A tryptophan sits on one strand of our target, with isoleucines from a neighboring helix close by, and together they offer a binder an oily place to land. The target is a P-loop containing nucleoside triphosphate hydrolase protein from Dothideomycetes.

Here is its sequence: MEQRVADNYANLSKQKTGRDSPVEERPQHKHRYMIAIAGGPGSGKSTIAGDISERIRKDHKLSCSVVSVEGFMLPKADLDKMDDPEKAHARRGAEWTFDGKAMVDFIRRCRHQTEMEKQIRAPDFDEEAMDPHPHGEIVDVETQVLIFEGIYLLSDTEPWEEIQELVDDKWFVHVKPGLSRKRVAERRQNKGIEKDLDKCYQQYDESDGKNNAFITEHLGKVDLIIENNDEKGLHEPEK

And here is the 75-residue minibinder we start from: MDFAGMSREERREFLEKMAEDFPDLFGEVGDNGTTVIDLEKVKKVVSSFSPEDQGIYDDMIDVIAEVIMRRIERR

Predicted complex (target, then binder):
């Protein structure tokens, strides 16, 4: 029984993967193309990832899904358990406020996905709760292109450094530091998070700016850089 | 140019011609093979095909998507 089932599965998945062997060392998954897109605050990486995935589906007839690192943020309850909870909440978005290990494990799981695991559910971020939510995007085993987007995906620090070997392409969306500061501060004001623009800039300097510095200091290998410095670039759709 | 109306082969040919005429869009930069796409330069080139502001963003996204597709097909 077990041998016959294993033989039938191997025959059905001969071009995809073998369940009984290390998938990382076999090229059977070359049909799935996995891309990591990183970029600092205000870079527009989420908009770029979403719009690219739609073009891949619509114009190139390939199935494509996007998985955001935001689903891997540590929940507020976990920030409350840290040594300095006020700092943890104020610095939410910093590298250490993400479950980087869980993100790496998820990417690895997608790299080795087989017909034995037809659907993998990613977590997502609940904008109303401002907290992660376990029922996000479904990655189907037949998905041909996977885009992972997140601030730290190309960092050369543990655990993020493992992503370098798991994906086929590594993209960085770069924005000049001054433009990043302006975009993020104005977005906070426009969303009503803080009405005083000077305070929005201060809030950037106290957190997002430090996150940008971390990314710059720890940027690993990059295959493609997208310079997104146009004032109306890909972060604001034209109408 | 309307990428939505092009076949897959037509888009590939278009990008090859753009690489010849506008190498700054698609040329490799750096010794380790890192490619740089400057969206201000892409916008400048795309604006020469679509002189109106409408659709420029979509055309820039289409260029980036074609870059991805070329990279996928090279693998």
């Amino acid at each position: 029984m077990e041998q016959r089932v294993a033989d039938n599965y191997a025959n059905l998945s001969k071009q995809k993967t073998g369940r009984d062997s290390p998938v990382e060392e076999r090229p059977q998954h070359k049909h799935r193309y996995m891309i990591a897109i990183a970029g600092g605050p205000g870079s527009g990486k989420s908009t770029i990832a979403g719009d690219i995935s739609e073009r891949i589906r619509k114009d190139h007839k390939l199935s494509c899904s996007v998985v955001s690192v935001e689903g891997f943020m540590l929940p507020k309850a976990d920030l409350d358990k840290m040594d300095d909870p006020e700092k943890a909440h104020a610095r939410r978005g910093a590298e250490w406020t993400f479950d980087g290990k869980a993100m790496v494990d998820f990417i690895r799981r997608c790299r080795h996905q087989t017909e034995m695991e037809k659907q993998i559910r990613a977590p997502d971020f609940d904008e109303e709760a401002m907290d992660p939510h376990p029922h996000g995007e479904i990655v189907d085993v037949e998905t041909q292109v996977l885009i992972f987007e997140g601030i730290y995906l190309l960092s050369d620090t543990e655990p993020w450094e493992e992503i370098q070997e798991l994906v086929d392409d590594k993209w960085f969306v770069h924005v000049k530091p001054g433009l990043s500061r302006k975009r993020v501060a104005e977005r906070r004001q426009n969303k009503g998070i803080e009405k005083d623009l000077d305070k929005c800039y201060q809030q950037y300097d106290e957190s997002d700016g430090k996150n940008n510095a971390f990314i710059t200091e720890h940027l690993g290998k990059v295959d493609l850089i997208i310079e997104n410095n146009d004032e109306k670039g890909l972060h604001e759709p034209e109408k | 140019m309307d990428f939505a109306g092009m076949s897959r082969e037509e888009r590939r040919e278009f990008l090859e011609k753009m690489a010849e005429d506008f190498p700054d869009l698609f040329g490799e930069v750096g010794d380790n093979g890192t490619t740089v796409i400057d969206l201000e330069k892409v916008k400048k080139v795309v604006s020469s095909f679509s002189p109106e502001d409408q659709g420029i963003y979509d055309d820039m996204i289409d260029v980036i998507a074609e870059v991805i597709m070329r990279r996928i097909e090279r693998r």

All the structures and binding effects we will discuss are computed, with no experimental measurement behind them.

That tryptophan is Trp171, and the binder lays its third helix over it. The binder's second strand pairs with the target strand running from Leu224 to Glu227, and its second helix meets the loop that follows. We compare each mutant with the baseline, meaning the best design so far.

As a result of Asp62Pro, predicted affinity toward the target is lost. The aspartate, in the binder's third helix, forms a salt bridge with the target's Arg55, though it also sits near the like-charged Asp59. Proline merely rests against Arg55. Losing the charge pair probably hurts, as may putting a residue with no backbone NH inside a helix.

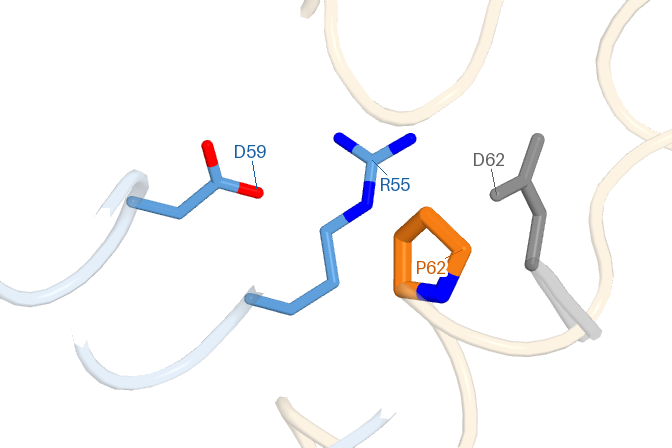
Asp62Pro beside the target's Arg55 and Asp59, with the old side chain in gray, the new one in orange and target residues in blue. In every panel, a dashed line is a polar contact in that particular model; some don't hold up in repeat predictions, and the text doesn't count them.

Val29Ile: a better binder, by prediction. This position, on the binder's first strand, has no lasting contact with the target before or after. Elsewhere, the binder's Thr34 gains contact with the target's Val222 and Leu224, and its Val67 with Trp171. The extra carbon may settle the binder's own fold, but the contacts give no direct explanation. Ile29 joins the baseline.

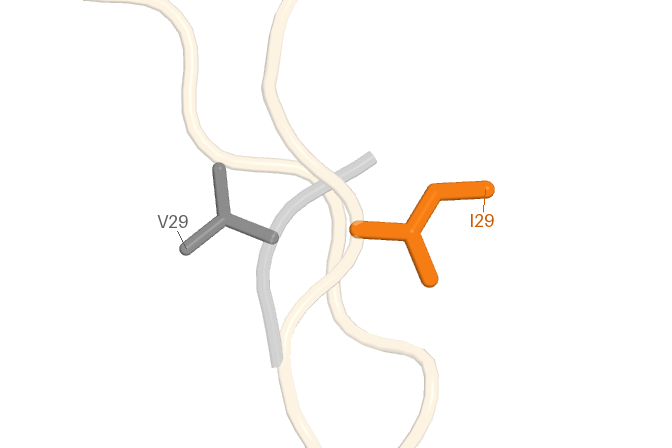
Val29Ile, with the old binder laid onto the new pose and no target residue near enough to draw.

According to the prediction, the Lys43Arg mutant binds about as well as the baseline. Lysine, in the second helix, makes a salt bridge with the target's Asp230. Arginine preserves it and adds a hydrogen bond to the backbone of the target's Lys232, with no apparent payoff. Either positive side chain seems to serve, and we keep lysine.

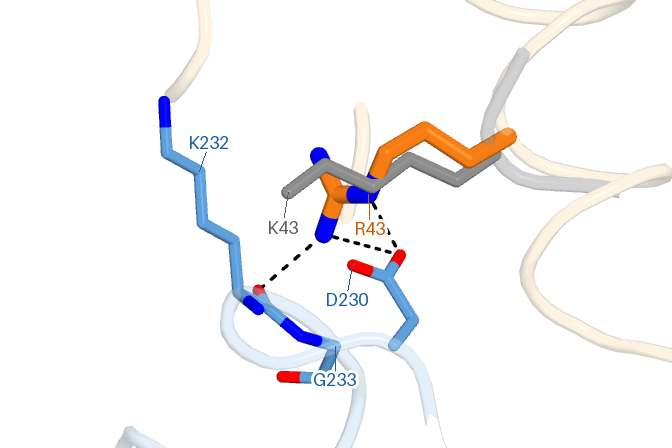
Lys43Arg with the target's Asp230, Lys232 and Gly233.

With Arg11Phe + Met60Ile + Arg71His, much of the predicted affinity is lost. In the baseline, Arg11 in the first helix pairs with the target's Asp59, while in the third helix Met60 touches Leu234 and Arg71 pairs with Asp169. The mutant cannot be placed reliably on the target. Removing positive charges that face aspartates is a plausible cause, but we cannot divide the blame.

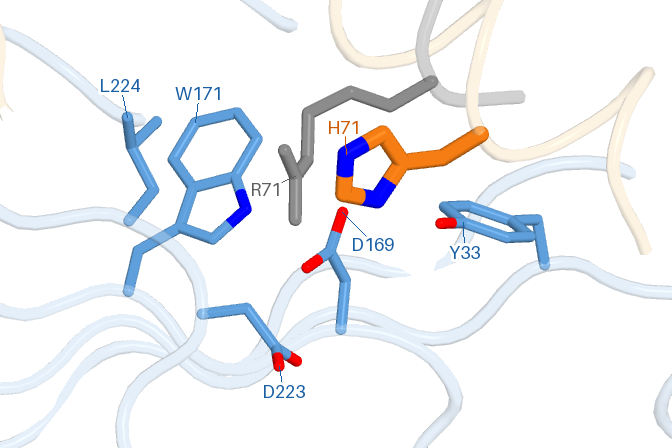
Arg71His among the target's Tyr33, Asp169, Trp171, Asp223 and Leu224.

Ile37Arg: a far worse binder in the model. Ile37 lies on the pairing strand, where its backbone hydrogen-bonds to the target's Ile225 and Glu227 and its side chain leans on Leu224. With arginine, no dependable complex emerges. A long, charged side chain presumably fits poorly in this hydrophobic seam.

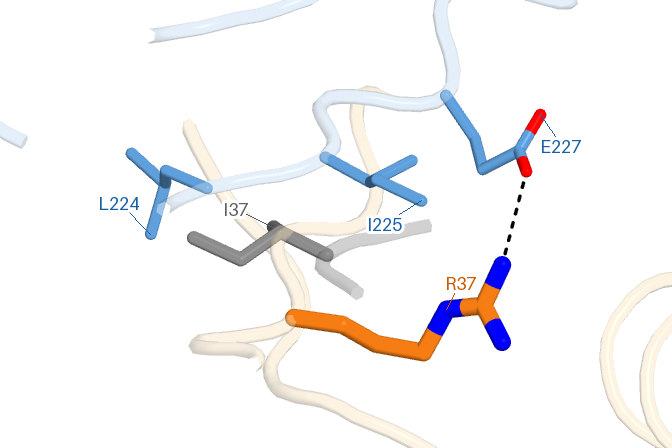
Ile37Arg beside the target's Leu224, Ile225 and Glu227.

The Ile37Leu + Asp58Phe + Asp62Gly mutant is predicted to bind worse than the baseline. Leucine keeps the backbone pairing but loses touch with the target's Leu224. In the third helix, both salt bridges to Arg55 go: phenylalanine finds no stable partner, and glycine only grazes the arginine. The binder shifts, and although its own Asp59 picks up Arg55, its Tyr57 lets go of the target's Asp51 and Leu234. Any of these losses could contribute.

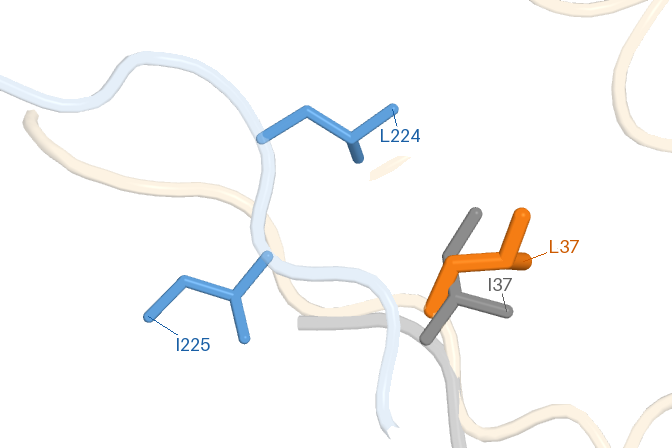
Ile37Leu beside the target's Leu224 and Ile225.

Thr35Ser + Leu39Met + Ile64Phe brings a large loss of computed affinity. Before the changes, Thr35 pairs with the target's strand, Leu39 nestles among Ile226, Glu227, Asn228 and Leu234, and Ile64 lies against Ile52 and Trp171. Afterward, the model is unsure where the binder sits. Serine favors strands less, methionine is more flexible and phenylalanine is bulkier, so each could disturb a close fit.

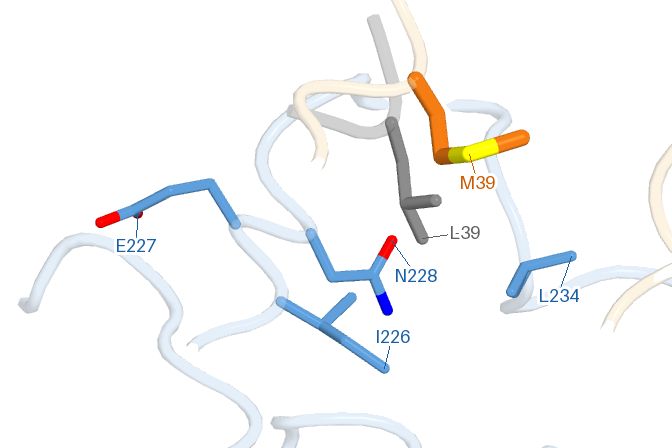
Leu39Met, laid onto the earlier design's pose, with the target's Ile226, Glu227, Asn228 and Leu234.

Ile68Leu: a better predicted binder. Here in the third helix, isoleucine touches the target's Ile35, Ile52, Ile56 and Trp171. Leucine keeps Ile56 and Trp171 and trades the others for Tyr33. Along the same helix, Ile61 now reaches the target's Ile52, and Met69 reaches Ile56. Leucine branches farther from the backbone and suits helices well, which may seat the whole helix more comfortably. We carry it forward.

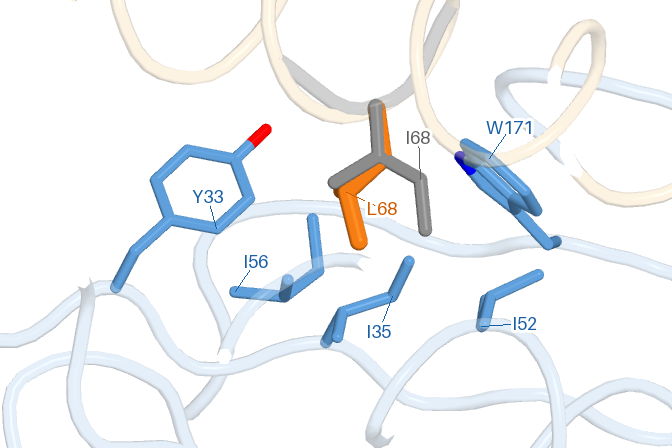
Ile68Leu among the target's Tyr33, Ile35, Ile52, Ile56 and Trp171.

According to the prediction, the Arg71Glu mutant binds far worse than the baseline. Arginine lies along the target's Trp171 and Leu224 and forms a salt bridge with Asp169. Glutamate gives all that up and sets a negative charge near the aspartate, and the binder's Arg75 also loses its bridge to Asp168. This lone change suggests that the site wants both arginine's reach and its charge.

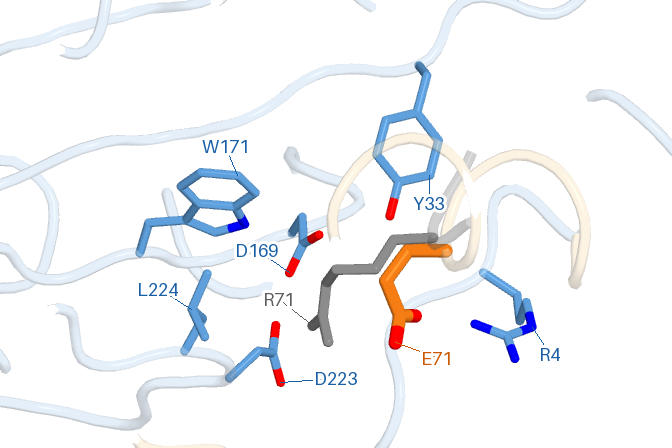
Arg71Glu with the target's Arg4, Tyr33, Asp169, Trp171, Asp223 and Leu224.

As a result of Ile37Arg, now on the baseline carrying Leu68, predicted affinity drops sharply. Isoleucine still supplies the strand pairing and the contact with the target's Leu224, and arginine again leaves us without a trustworthy placement. The adjusted helix evidently does not make up for it.

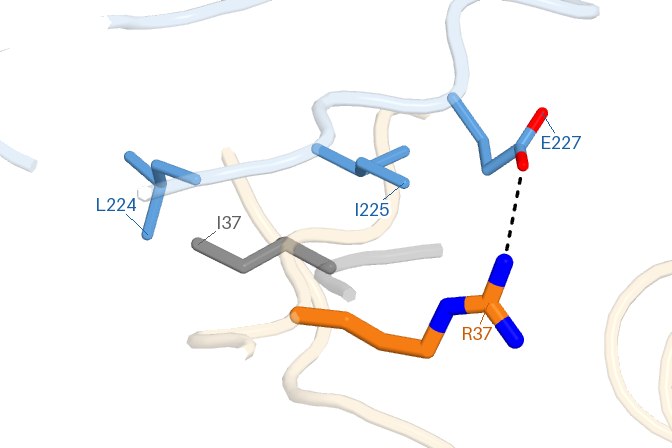
Ile37Arg with the target's strand residues Leu224, Ile225 and Glu227.

Val36Leu + Leu39Tyr + Arg71Ile: a far worse binder, as modelled. Val36 only brushes the target's Ile225 and Glu227, Leu39 fits against Ile226 through Asn228, and Arg71 holds Asp169. No convincing complex remains. Tyrosine may be too large for its niche, and isoleucine cannot make a salt bridge, but this mutant isolates neither effect.

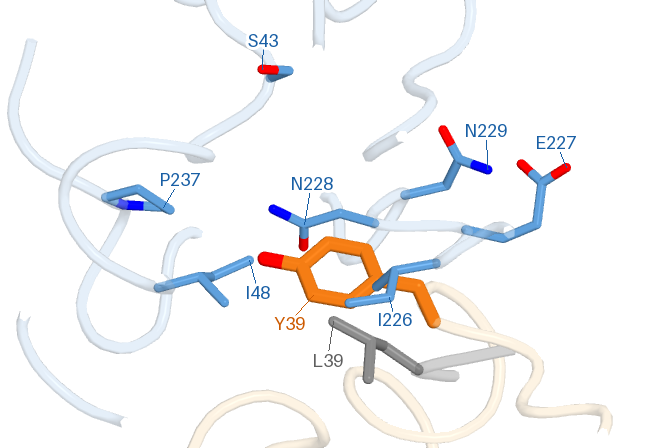
Leu39Tyr, laid onto the earlier design's pose, with target residues including Ile48, Ile226, Glu227 and Asn228.

The Met69Val mutant is predicted to bind much as the baseline does. Methionine reaches from the third helix to the target's Ile56, His60 and Leu62, whereas the shorter valine keeps only His60. The binder shifts, and its Arg75 loses the bridge to Asp168. The contacts do not explain why this costs so little. Methionine stays.

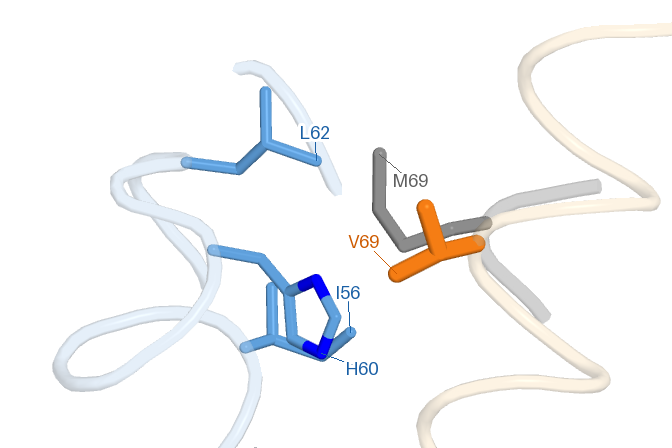
Met69Val beside the target's Ile56, His60 and Leu62.

With Lys43Glu, predicted affinity falls steeply. Lysine pairs with the target's Asp230, and with glutamate the model finds no reliable way to dock the binder. Repulsion is the likely reason, especially as the binder's Glu40 already sits near that aspartate. Since arginine is tolerated here, the sign of the charge seems to matter more than the shape.

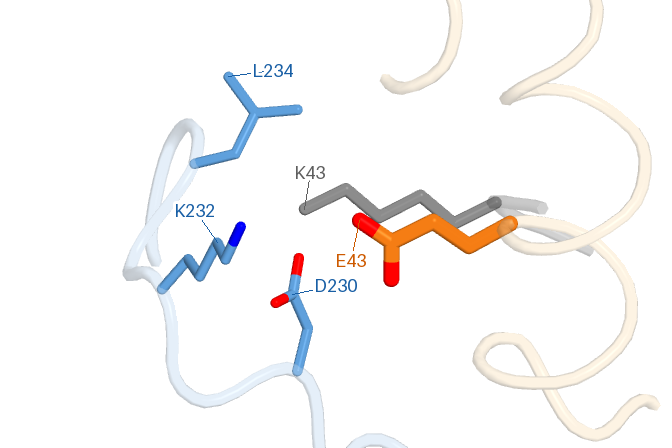
Lys43Glu, laid onto the earlier design's pose, with the target's Asp230, Lys232 and Leu234.

Arg12Phe: essentially no change in predicted binding. This arginine, in the binder's first helix, just skims the target's His60, and phenylalanine makes no persistent contact. There appears to be little to lose or gain here, so the baseline stands.

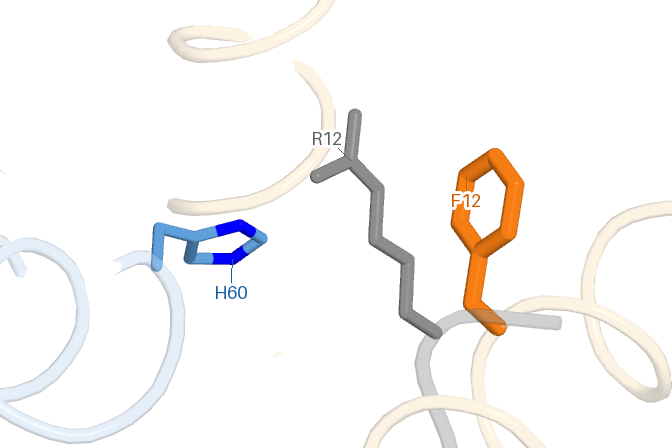
Arg12Phe near the target's His60.

According to the prediction, the Val36Ala mutant binds far worse than the baseline. Valine makes only glancing contact with the target's Ile225 and Glu227, yet with alanine the binder has no well-defined position. Such light contacts hardly account for that. My inference is that valine, which favors strands, helps hold the pairing strand in shape.

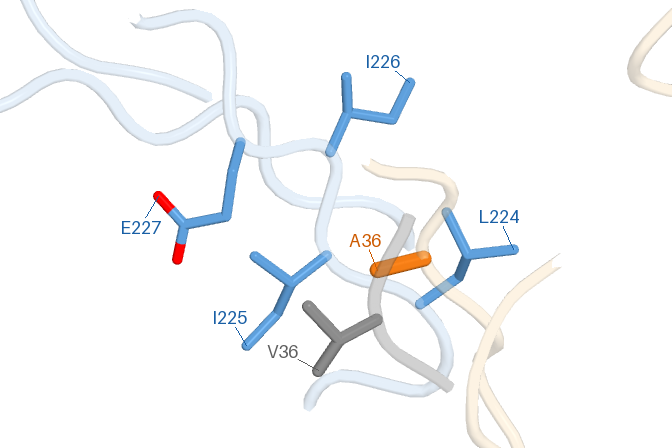
Val36Ala, laid onto the earlier design's pose, with the target's Leu224 through Glu227.

As a result of Glu16Ala + Ala19Ile + Glu28Gln, predicted affinity is gained. Positions 16 and 19, in the first helix, have no regular target contact either way, and Gln28, on the first strand, lightly touches the target's Tyr9 and Ser13. The binder's Asp31, Thr35 and Val36 newly meet Lys16, Leu12 and Tyr9, respectively, while its Thr34 leaves Val222 and Ile225. Engaging the target's N-terminal region may explain the gain, though no single change can claim it. All three enter the baseline.

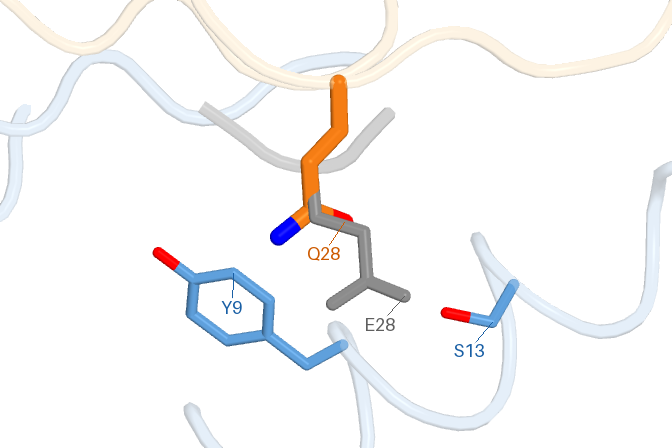
Glu28Gln near the target's Tyr9 and Ser13.

Glu20Lys: about the same predicted binding. Neither side chain holds on to the target from this spot in the first helix, which probably explains why reversing the charge is tolerated. The new contacts with the target's Tyr9, Leu12 and Lys16 disappear while contacts along its strand return, so we should be cautious about crediting that N-terminal region. We keep glutamate.

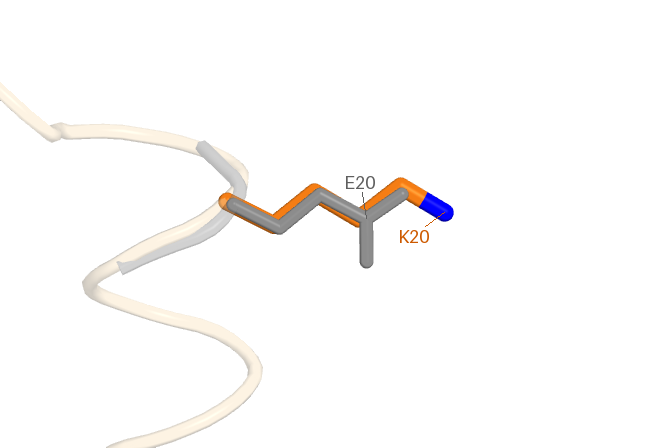
Glu20Lys, with no target residue close enough to draw.

The best design overall therefore carries Glu16Ala + Ala19Ile + Glu28Gln + Val29Ile + Ile68Leu. It is predicted to bind far better than the starting design, and its interface is modelled with confidence.

Its sequence is: MDFAGMSREERREFLAKMIEDFPDLFGQIGDNGTTVIDLEKVKKVVSSFSPEDQGIYDDMIDVIAEVLMRRIERR

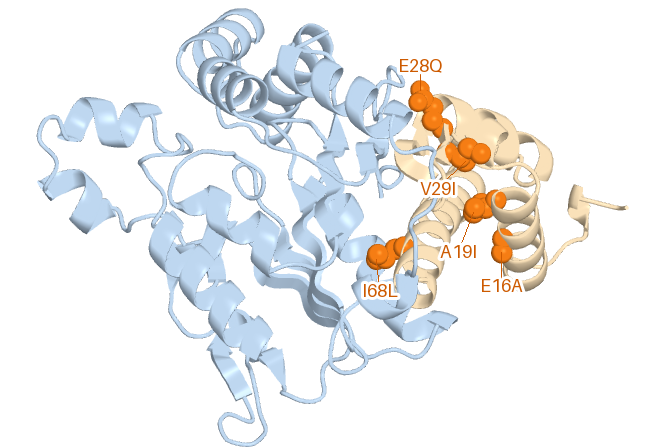
The whole final complex, with the target in pale blue, the binder in pale orange and side chains that differ from the start as orange spheres.

So what does this target want? The predictions favor a binder strand paired with the target's Ile225 and Glu227, with branched hydrophobic side chains at binder positions 36 and 37, followed by Leu39 against Ile226 and Leu234. They also favor a helix that lays Ile61, Ile64 and Leu68 across the patch formed by Ile52, Ile56 and Trp171. The support for Leu39 and Ile64 comes only from contacts and combined changes, and Ile61 is untested.

Around that core, the predictions favor complementary charges: arginine at binder position 71 for the target's Asp169, lysine or arginine at 43 for Asp230, and aspartate at 62, and probably 58, for Arg55. Positions 12, 20 and 69 accept the changes tried, and residues with little target contact can still be worth varying. What the models warn against is an acid at 43 or 71, arginine at 37, proline at 62, and trimming position 36 to alanine.